# Mutating an antibody Fv against ApaG

The target was the protein ApaG from Gammaproteobacteria: MSSGDIRITTVPHYLAEHSTPDEQNYVFAYTITIQNHGSASVQLLSRRWLITDANGKVLEVEGEGVVGEQPNIAPGAVFTYTSGVNLATPLGVMEGSYRLVKQDGSEFDTPIAPFRLSLPNLIN

The starting antibody, numbered sequentially along each chain, was: VH: QITLKESGPTLVKPTQTLTLTCTFSGFSDDDEFIGVSWIRQPPGKALEWLASIMGKDSKFYNPSLKSRLTVTKDTSKNQVVLTMTNMDPVDTATYYCARSYGFYPDYWGQGTLVTVSS VL: DIQMTQSPSSLSTSVGDRVTITCRASQDISDYLAWYQQKPGKAPKLLIYDASNLASGVASRFSGSGSGTDFTFTISSLQPEDVATYFCQQDLNVAYTFGQGTKLEIK

Backbone model:
């Protein structure tokens, strides 16, 4: 079982009511869906994020679990959570990884592909 | 309908400051996620992003040119102005303004050729 | 910055042929890649956004695919009006960059 068996989907959206653009504070929520396509259960141990604003300023975040949990994700199961981030600019990019562990104690990282922090329906 | 048009001098001498105006219609430039970008294309060469302005006052500049560029806007006139200092013959290019929607230009002006020569 | 490398730099082929152009990013850009058509003396025209989505009013013979670092642009059956230079562009971040272009001609 490898990182290729874990599918991660990300859905960001802008929280206008929590943002103060005049103070250069732009708040986004992001919903992460983690799907286990493997044959063994995994537990999410930790996360690492790189968050880049439109000026190129990078913030690295590491921590145990997600939203106060270290969920066990059985084969075929899905774990979904939503969290927030604030930027000094109206646009940004998040990317990162999760550290997971199998029942045999072996650990592996699964990458989180970069996603834009912006409004998803801006093309017309 | 969305339109953009560039205006300004077509001939500039070396060391002079170029000022270009983008006049647009069909969209608002005060949305946090909509703005105007300036992009140039030297004859026969790749496009190069110069600057963007979005929302109320978010301004972004190509790092290699940042010391030479200023972008401003006048929302009441639907205009965005680019100023580029210390022009050199290598800056000869067609200059475009475009609507930036998120991170990319989706509607472009026709462009204006600016020649820098003695 | 994120470098975009196109291949080939030029291409000469016949009406009705399938055309394939590739673009490689220097880092993972997910699917944040656009394709543009530029005819001589004209502004670029957006054809494909988010790697594979056809822009409004664009003919169905144009298509795109890929994610991560490797992307492909295809014209299923070349038409005379498709003579142009084609560019890819990454739009992962605000400092977007363009490929050097592929000049397409009909022989």
């Amino acid at each position: 079982m490898s990182s290729g068996d874990i599918r991660i989907t990300t859905v960001p959206h802008y929280l206008a009511e929590h943002s103060t653009p005049d103070e250069q504070n732009y708040v986004f929520a992001y919903t992460i869906t983690i799907q286990n396509h493997g044959s063994a259960s995994v537990q999410l141990l930790s996360r690492r994020w790189l968050i880049t604003d439109a000026n190129g300023k990078v913030l690295e975040v590491e921590g145990e679990g997600v939203v106060g949990e270290q969920p066990n994700i059985a084969p075929g199961a899905v774990f979904t959570y939503t969290s927030g981030v604030n930027l000094a600019t109206p646009l940004g990019v998040m990317e990162g990884s999760y550290r997971l562990v199998k029942q045999d104690g072996s650990e592996f990282d699964t990458p989180i592909a970069p996603f834009r922090l912006s409004l998803p329906n801006l093309i017309n | 309908q969305i339109t953009l048009k560039e205006s300004g001098p077509t001939l500039v001498k070396p060391t002079q400051t170029l000022t270009l105006t983008c006049t647009f219609s069909g969209f608002s430039d005060d949305d946090e996620f909509i703005g105007v970008s300036w992009i140039r294309q030297p004859p026969g060469k790749a496009l190069e992003w110069l600057a963007s302005i979005m929302g109320k006052d978010s301004k972004f500049y190509n790092p290699s040119l940042k010391s030479r560029l200023t972008v401003t806007k006048d929302t009441s006139k639907n205009q965005v102005v680019l100023t580029m200092t210390n022009m050199d013959p290598v800056d000869t290019a067609t200059y475009y303004c475009a609507r930036s929607y998120g991170f990319y230009p989706d509607y472009w002006g026709q462009g204006t050729l600016v020649t820098v020569s003695s | 910055d994120i470098q975009m490398t196109q291949s080939p730099s030029s291409l000469s082929t016949s009406v009705g042929d399938r055309v394939t152009i590739t673009c490689r990013a220097s880092q993972d850009i997910s699917d944040y890649l656009a394709w543009y058509q530029q005819k001589p003396g004209k502004a670029p025209k957006l054809l494909i956004y988010d790697a594979s989505n056809l822009a409004s009013g664009v003919a169905s013979r144009f298509s795109g695919s890929g994610s991560g670092t490797d992307f492909t642009f295809t014209i299923s059956s070349l038409q005379p009006e498709d003579v142009a230079t084609y560019f890819c562009q990454q739009d992962l971040n605000v400092a977007y960059t363009f490929g050097q272009g592929t000049k397409l001609e009909i022989k």

All structures and binding outcomes here were computed predictions, and none was measured in the laboratory.

1. The first design combined heavy E32D+F33H with light L92D. In the starting antibody, heavy E32 rested on target P21, heavy F33 on target P90, L91, S118 and L119, and light L92 on target V93 and P114. The mutations were predicted to impair binding severely and were dropped. No reliable complex emerged, perhaps partly because aspartate at light 92 put a charge against a nonpolar patch.

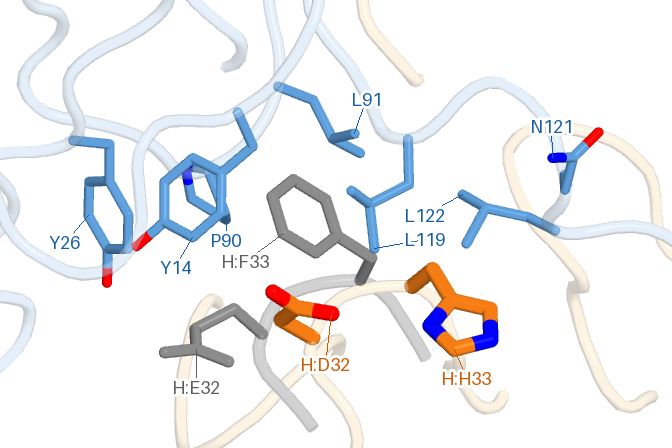
Heavy F33H+E32D are overlaid on the earlier pose near target P90, L91 and L119, with old side chains gray, new ones orange and target residues blue. In every panel, a dashed line is a polar contact in that particular model; the text counts only contacts that most of the models share.

2. Heavy F33G+G102D came with light N93R+V94L. Besides removing the heavy F33 ring, this changed heavy G102 and light N93, which grazed target L91 and V93 respectively, and light V94, which lay against target A54. The set was predicted to improve binding and became the parent sequence. In a shifted pose, heavy D102 formed a salt bridge and a backbone hydrogen bond with target R116, light R93 paired with target E95, and light L94 reached both target A54 and L91. Heavy G33 only brushed target P120 to L122. The new charge pairs may have outweighed the lost salt bridges from heavy K56 to target D22 and from light D50 to target R116.

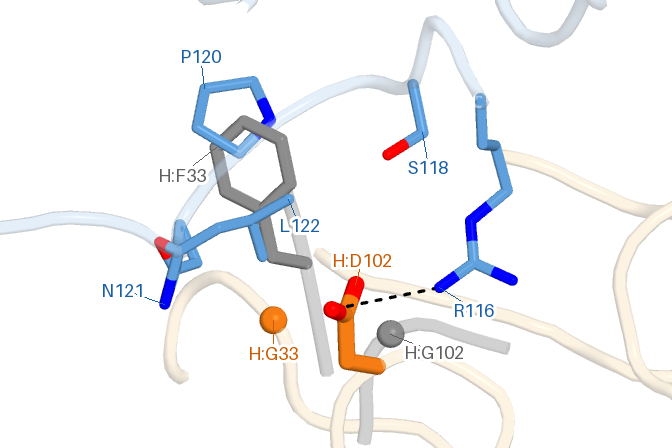
Heavy F33G+G102D are shown in the new pose near target R116, S118 and P120.

3. Next came heavy E32D+F103G with light Y96L. Heavy E32 now sat against target P120, heavy F103 covered target L91 and R116, and light Y96 skimmed target L91. The combination was predicted to be harmless but no help, so the parent sequence stayed. Heavy D32 met target L119 and P120, heavy G103 hardly reached target R116, and light L96 made no lasting contact. The two aromatic rings therefore seemed dispensable here.

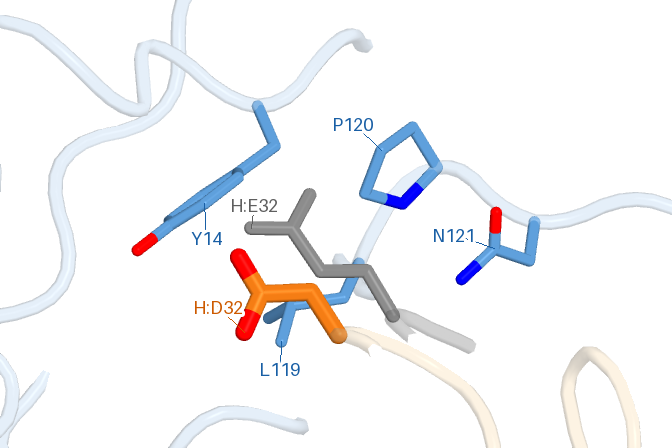
Heavy E32D is shown in the new pose beside target L119 and P120.

4. Heavy G33A was joined by light L92V+R93K. Heavy G33 lay at the edge of target P120 to L122, light L92 nestled against target V93, P114 and R116, and light R93 paired with target E95. These mutations were predicted to be very harmful. No trustworthy pose remained to explain why. Although each change was conservative, valine and lysine have less reach than leucine and arginine, which may have mattered at these neighboring positions.

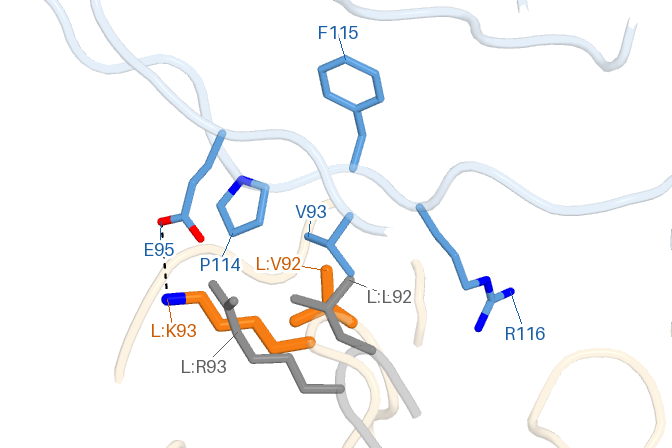
Light L92V+R93K are shown with target V93, E95 and P114.

5. Heavy E32D with light R93Q+Y96G altered, respectively, a contact with target P120, the salt bridge to target E95 and a faint touch on target L91. The design was predicted to impair binding. None of the new residues held a steady contact, and the pose moved, costing heavy D102 its salt bridge to target R116 and light Y32 its packing against target F115. Neutral glutamine cannot form a charge pair, which plausibly contributed.

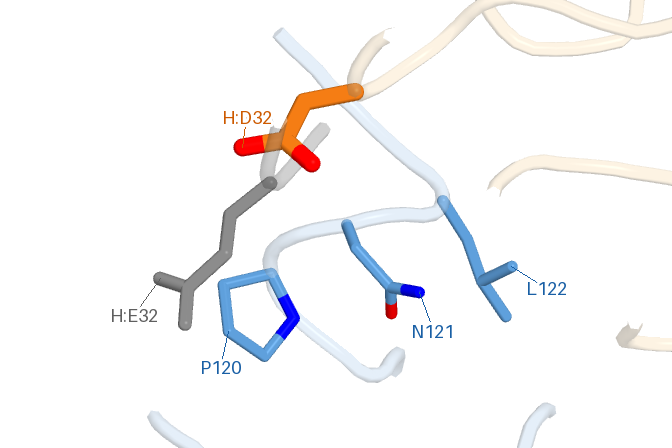
Heavy E32D is shown near target P120, N121 and L122.

6. This design carried heavy Y101L and light S30D+L92V+L94F. Heavy Y101 grazed target L122, light S30 hydrogen-bonded to the backbone of target P114, and the two light-chain leucines covered target A54, L91, V93, P114 and R116. It was predicted to impair binding greatly, and no dependable complex was found. Aspartate normally cannot donate a hydrogen bond as serine does, and reshaping both leucines may also have spoiled the fit.

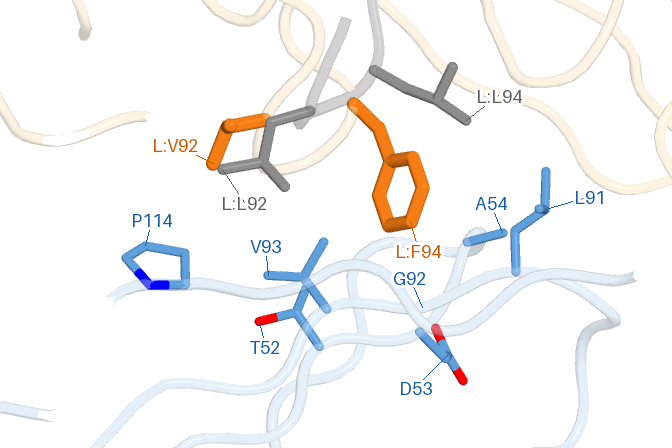
Light L94F+L92V are shown with target A54, L91, V93 and P114.

7. Heavy G33E accompanied light Y32F+D91E+L92I. Heavy G33 lay near target P120, while all three light residues surrounded target R116: Y32 hydrogen-bonded to its backbone, D91 formed a salt bridge, and L92 pressed against it. The set was predicted to be highly harmful, and the antibody could not be placed reliably. Removing a hydroxyl, lengthening an acid and moving a branch may together have disturbed a site that needed exact geometry.

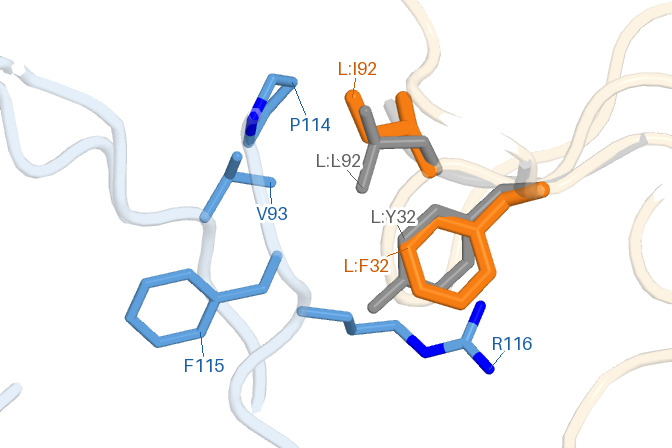
Light Y32F+L92I are overlaid on the earlier pose near target V93, F115 and R116.

8. Heavy E32D+F103L was tried with light A95P. Heavy E32 touched target P120, heavy F103 leaned on target L91 and R116, and light A95 had no stable partner. Predicted binding was essentially unchanged, and the parent sequence was retained. Heavy L103 kept both contacts of the ring, suggesting that a smaller nonpolar side chain could serve. Heavy D32 only brushed the target, light P95 stayed clear, and heavy Y101 gained packing against target I123.

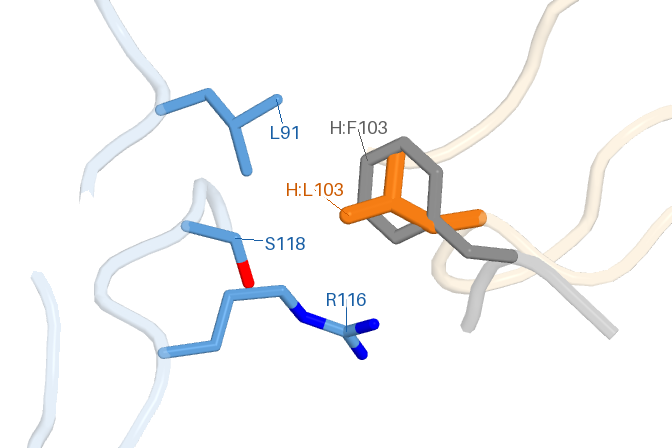
Heavy F103L is shown with target L91, R116 and S118.

9. Heavy E32D+S58D+Y101V changed the residue resting on target P120 and two marginal ones, heavy S58 near target P90 and L119 and heavy Y101 near target L122. The trio was predicted to be helpful and entered the parent sequence. Heavy D32 kept the target P120 contact, heavy D58 settled against target P90, and heavy V101 grazed target I123. Heavy K66 gained a hydrogen bond to target N55, while heavy D102 lost its salt bridge. A closer fit around heavy 58 may have helped, but no mutation was isolated.

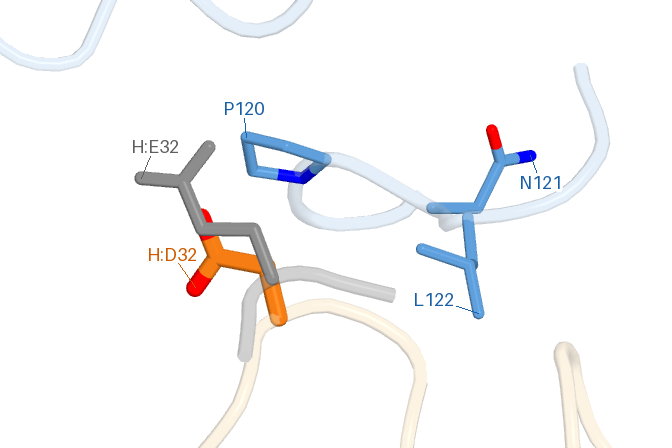
Heavy E32D is shown beside target P120, N121 and L122.

10. Heavy G33Y+I34P+V101I followed. Heavy G33 shared a backbone hydrogen bond with target P120, heavy I34 had no steady contact, and heavy V101 just reached target I123. The mutations were predicted to be harmless, without a gain, and were not kept. Heavy I101 packed against target I123, and heavy Y33 and P34 skimmed target L122. Lost contacts with target P120 and N55 may have offset that packing.

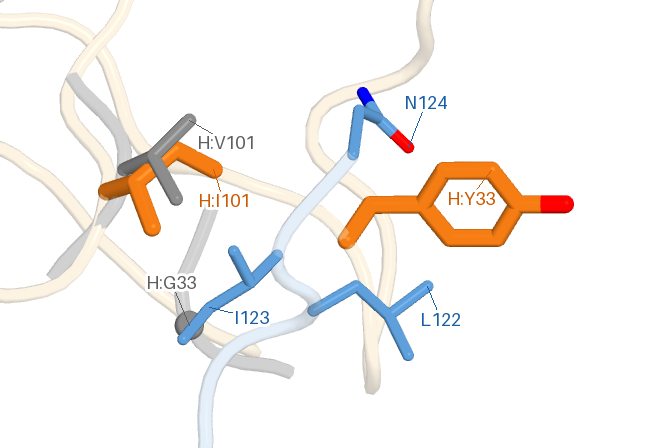
Heavy G33Y+V101I are shown in the new pose near target L122, I123 and N124.

11. Light Y32N+D50N+D91T+Y96W changed only one chain. Light Y32 lay against target F115 and R116, light D91 paired with that arginine, light D50 had no lasting contact, and light Y96 grazed target L91. The design was predicted to be harmful. Light N32 scarcely met target R116, and light T91 kept the backbone hydrogen bond but not the salt bridge. New packing of light W96 against target L91 apparently could not compensate for the looser hold on the arginine.

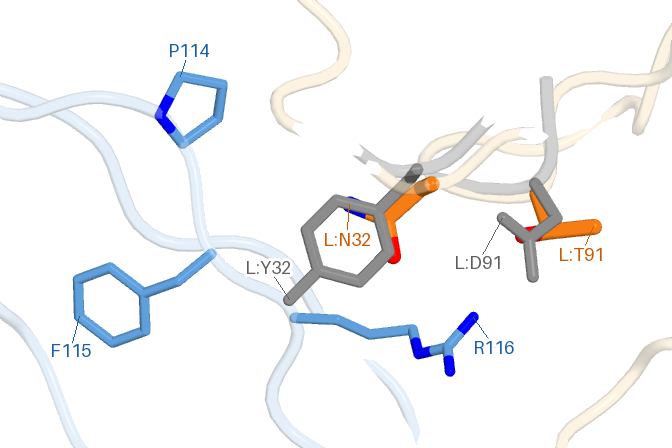
Light Y32N+D91T are shown with target P114, F115 and R116.

12. Heavy F103V was combined with light Y32I+R93K. Both aromatic residues flanked target R116, and light R93 engaged target V93 and E95. Together the changes were predicted to impair binding sharply, leaving no credible pose. Since heavy 103 had accepted glycine and leucine, the light mutations were the likelier cause: isoleucine lacks tyrosine's ring and hydroxyl, and lysine lacks arginine's broad hydrogen-bonding group.

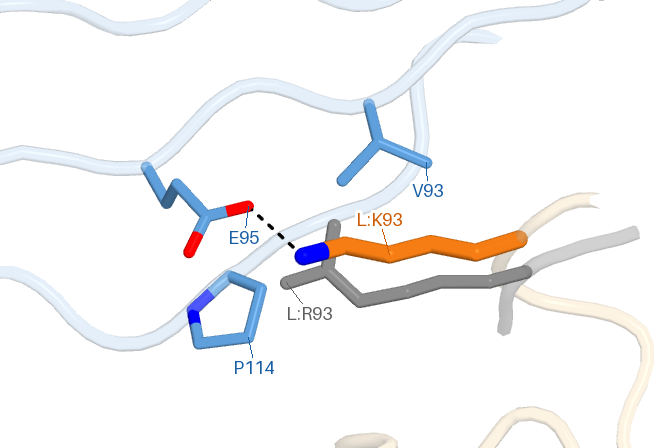
Light R93K is shown beside target V93, E95 and P114.

13. Heavy D58F+F103L came with light R93M. Heavy D58 rested on target P90, heavy F103 on target L91 and R116, and light R93 bridged to target E95. This set was predicted to be very harmful. The pose shifted, with heavy F58 spreading over target A54, T89 and P90, light M93 meeting target T52 and V93, and heavy L103 making only faint contact. The added nonpolar packing probably could not replace the lost salt bridge and hydrogen bonds.

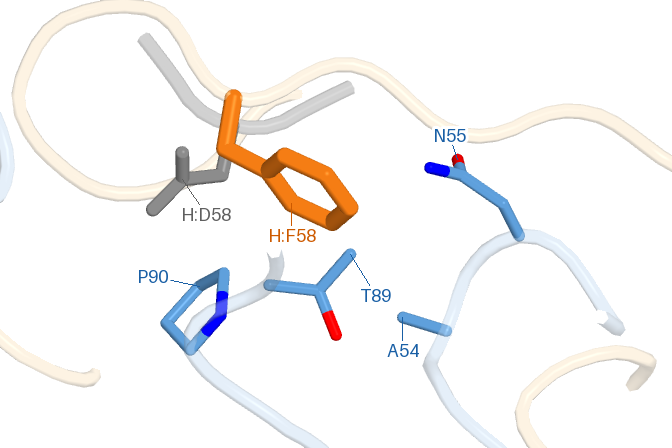
Heavy D58F is shown in the new pose near target A54, T89 and P90.

14. In heavy D29S+F103G+P105F, only heavy F103 had been in steady contact, with target L91 and R116. The design was predicted to improve binding greatly and became the parent sequence. Heavy S29 and F105 made no lasting contact, and heavy G103 merely grazed target R116. However, heavy D102 now packed against that arginine and formed a salt bridge in place of its backbone hydrogen bond, and heavy V101 reached target N121. The heavy CDR3 loop may have settled differently, though the contacts did not fully explain the gain, and F103G had brought none in design 3.

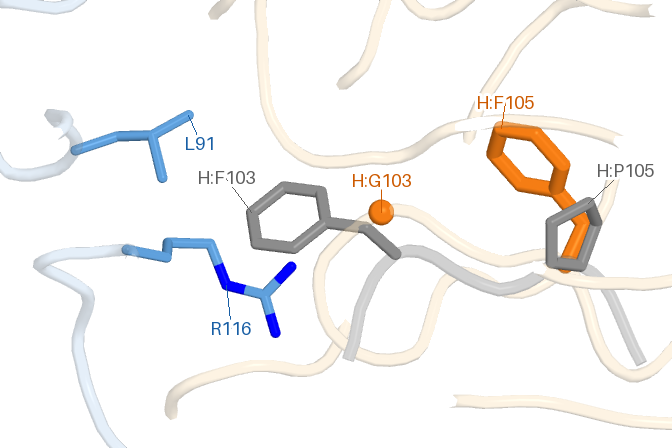
Heavy F103G+P105F are shown with target L91 and R116.

15. Heavy D32F+D58W was paired with light D28M+S30L. Heavy D32 and D58 touched target L119 and P90 respectively, light D28 lay against target P114, and light S30 hydrogen-bonded to that proline's backbone. The mutations were predicted to impair binding severely. Heavy F32 met target P120, heavy W58 hydrogen-bonded to target Y26, and light M28 covered target A113 and P114, but light L30 lost the hydrogen bond. That loss, or exposing bulky nonpolar groups to water, may have outweighed the added contacts.

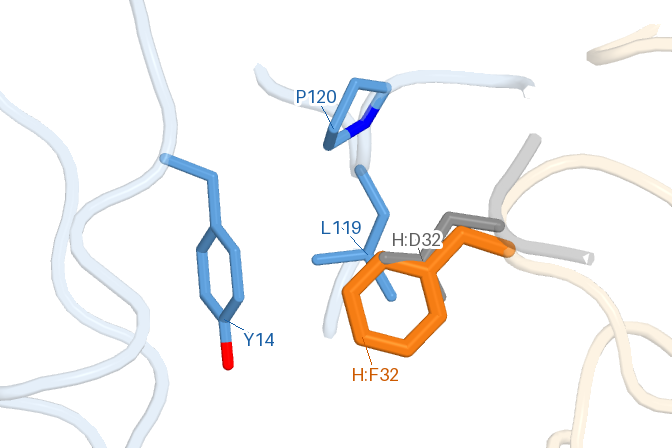
Heavy D32F is shown near target Y14, L119 and P120.

16. Heavy F60I+G103W was tested with light Y49L. Heavy F60 covered target A54, P90 and L91, heavy G103 skimmed target R116, and light Y49, a framework residue, hydrogen-bonded to target N124. The combination was predicted to be strongly harmful. Heavy I60 and light L49 lost steady contact, while heavy W103 pressed on target L91 and R116, and heavy D102 no longer packed against the arginine. Losing the two aromatic contacts was a plausible cause, as was crowding by tryptophan.

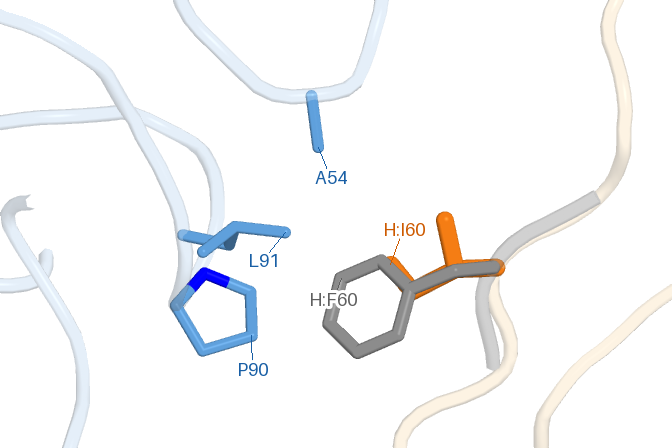
Heavy F60I is shown with target A54, P90 and L91.

The best sequence overall was design 14, which accumulated heavy D29S+E32D+F33G+S58D+Y101V+G102D+F103G+P105F and light N93R+V94L and was predicted to bind far better than the start: VH: QITLKESGPTLVKPTQTLTLTCTFSGFSSDDDGIGVSWIRQPPGKALEWLASIMGKDDKFYNPSLKSRLTVTKDTSKNQVVLTMTNMDPVDTATYYCARSVDGYFDYWGQGTLVTVSS VL: DIQMTQSPSSLSTSVGDRVTITCRASQDISDYLAWYQQKPGKAPKLLIYDASNLASGVASRFSGSGSGTDFTFTISSLQPEDVATYFCQQDLRLAYTFGQGTKLEIK

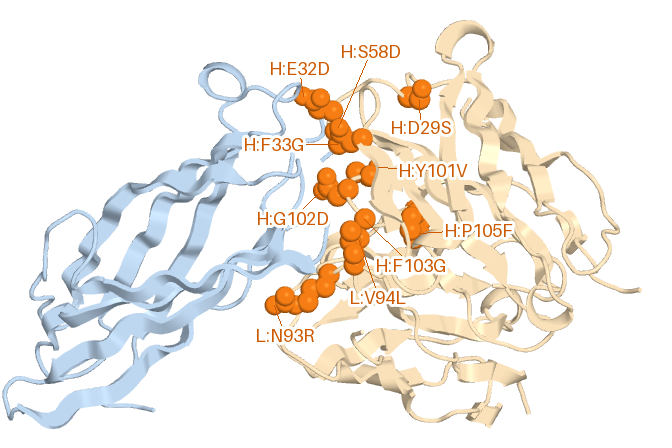
The final complex is shown with the target pale blue, the antibody pale orange and side chains that differ from the start as orange spheres.

The predictions favored a binder that surrounded target R116, with aspartates at light 91 and heavy 102 to match its charge and tyrosine at light 32 to hydrogen-bond to its backbone. They also favored arginine at light 93 for target E95 and serine at light 30 for the backbone of target P114. Nonpolar contact came from light L92 against target V93 and P114, and from light L94 and heavy F60 around target A54 and L91. Heavy V101, heavy Y104 and light Y49 held the target's C-terminal tail.

Heavy 32 accepted either acid, and glycine suited heavy 33 and 103 in the best combination. The predictions argued against replacing light Y32, D91, L92 or R93, even conservatively, and against exchanging small polar residues for bulky nonpolar ones merely to add contact. Because mutations always came in groups, these preferences were inferred from recurring patterns rather than established one position at a time.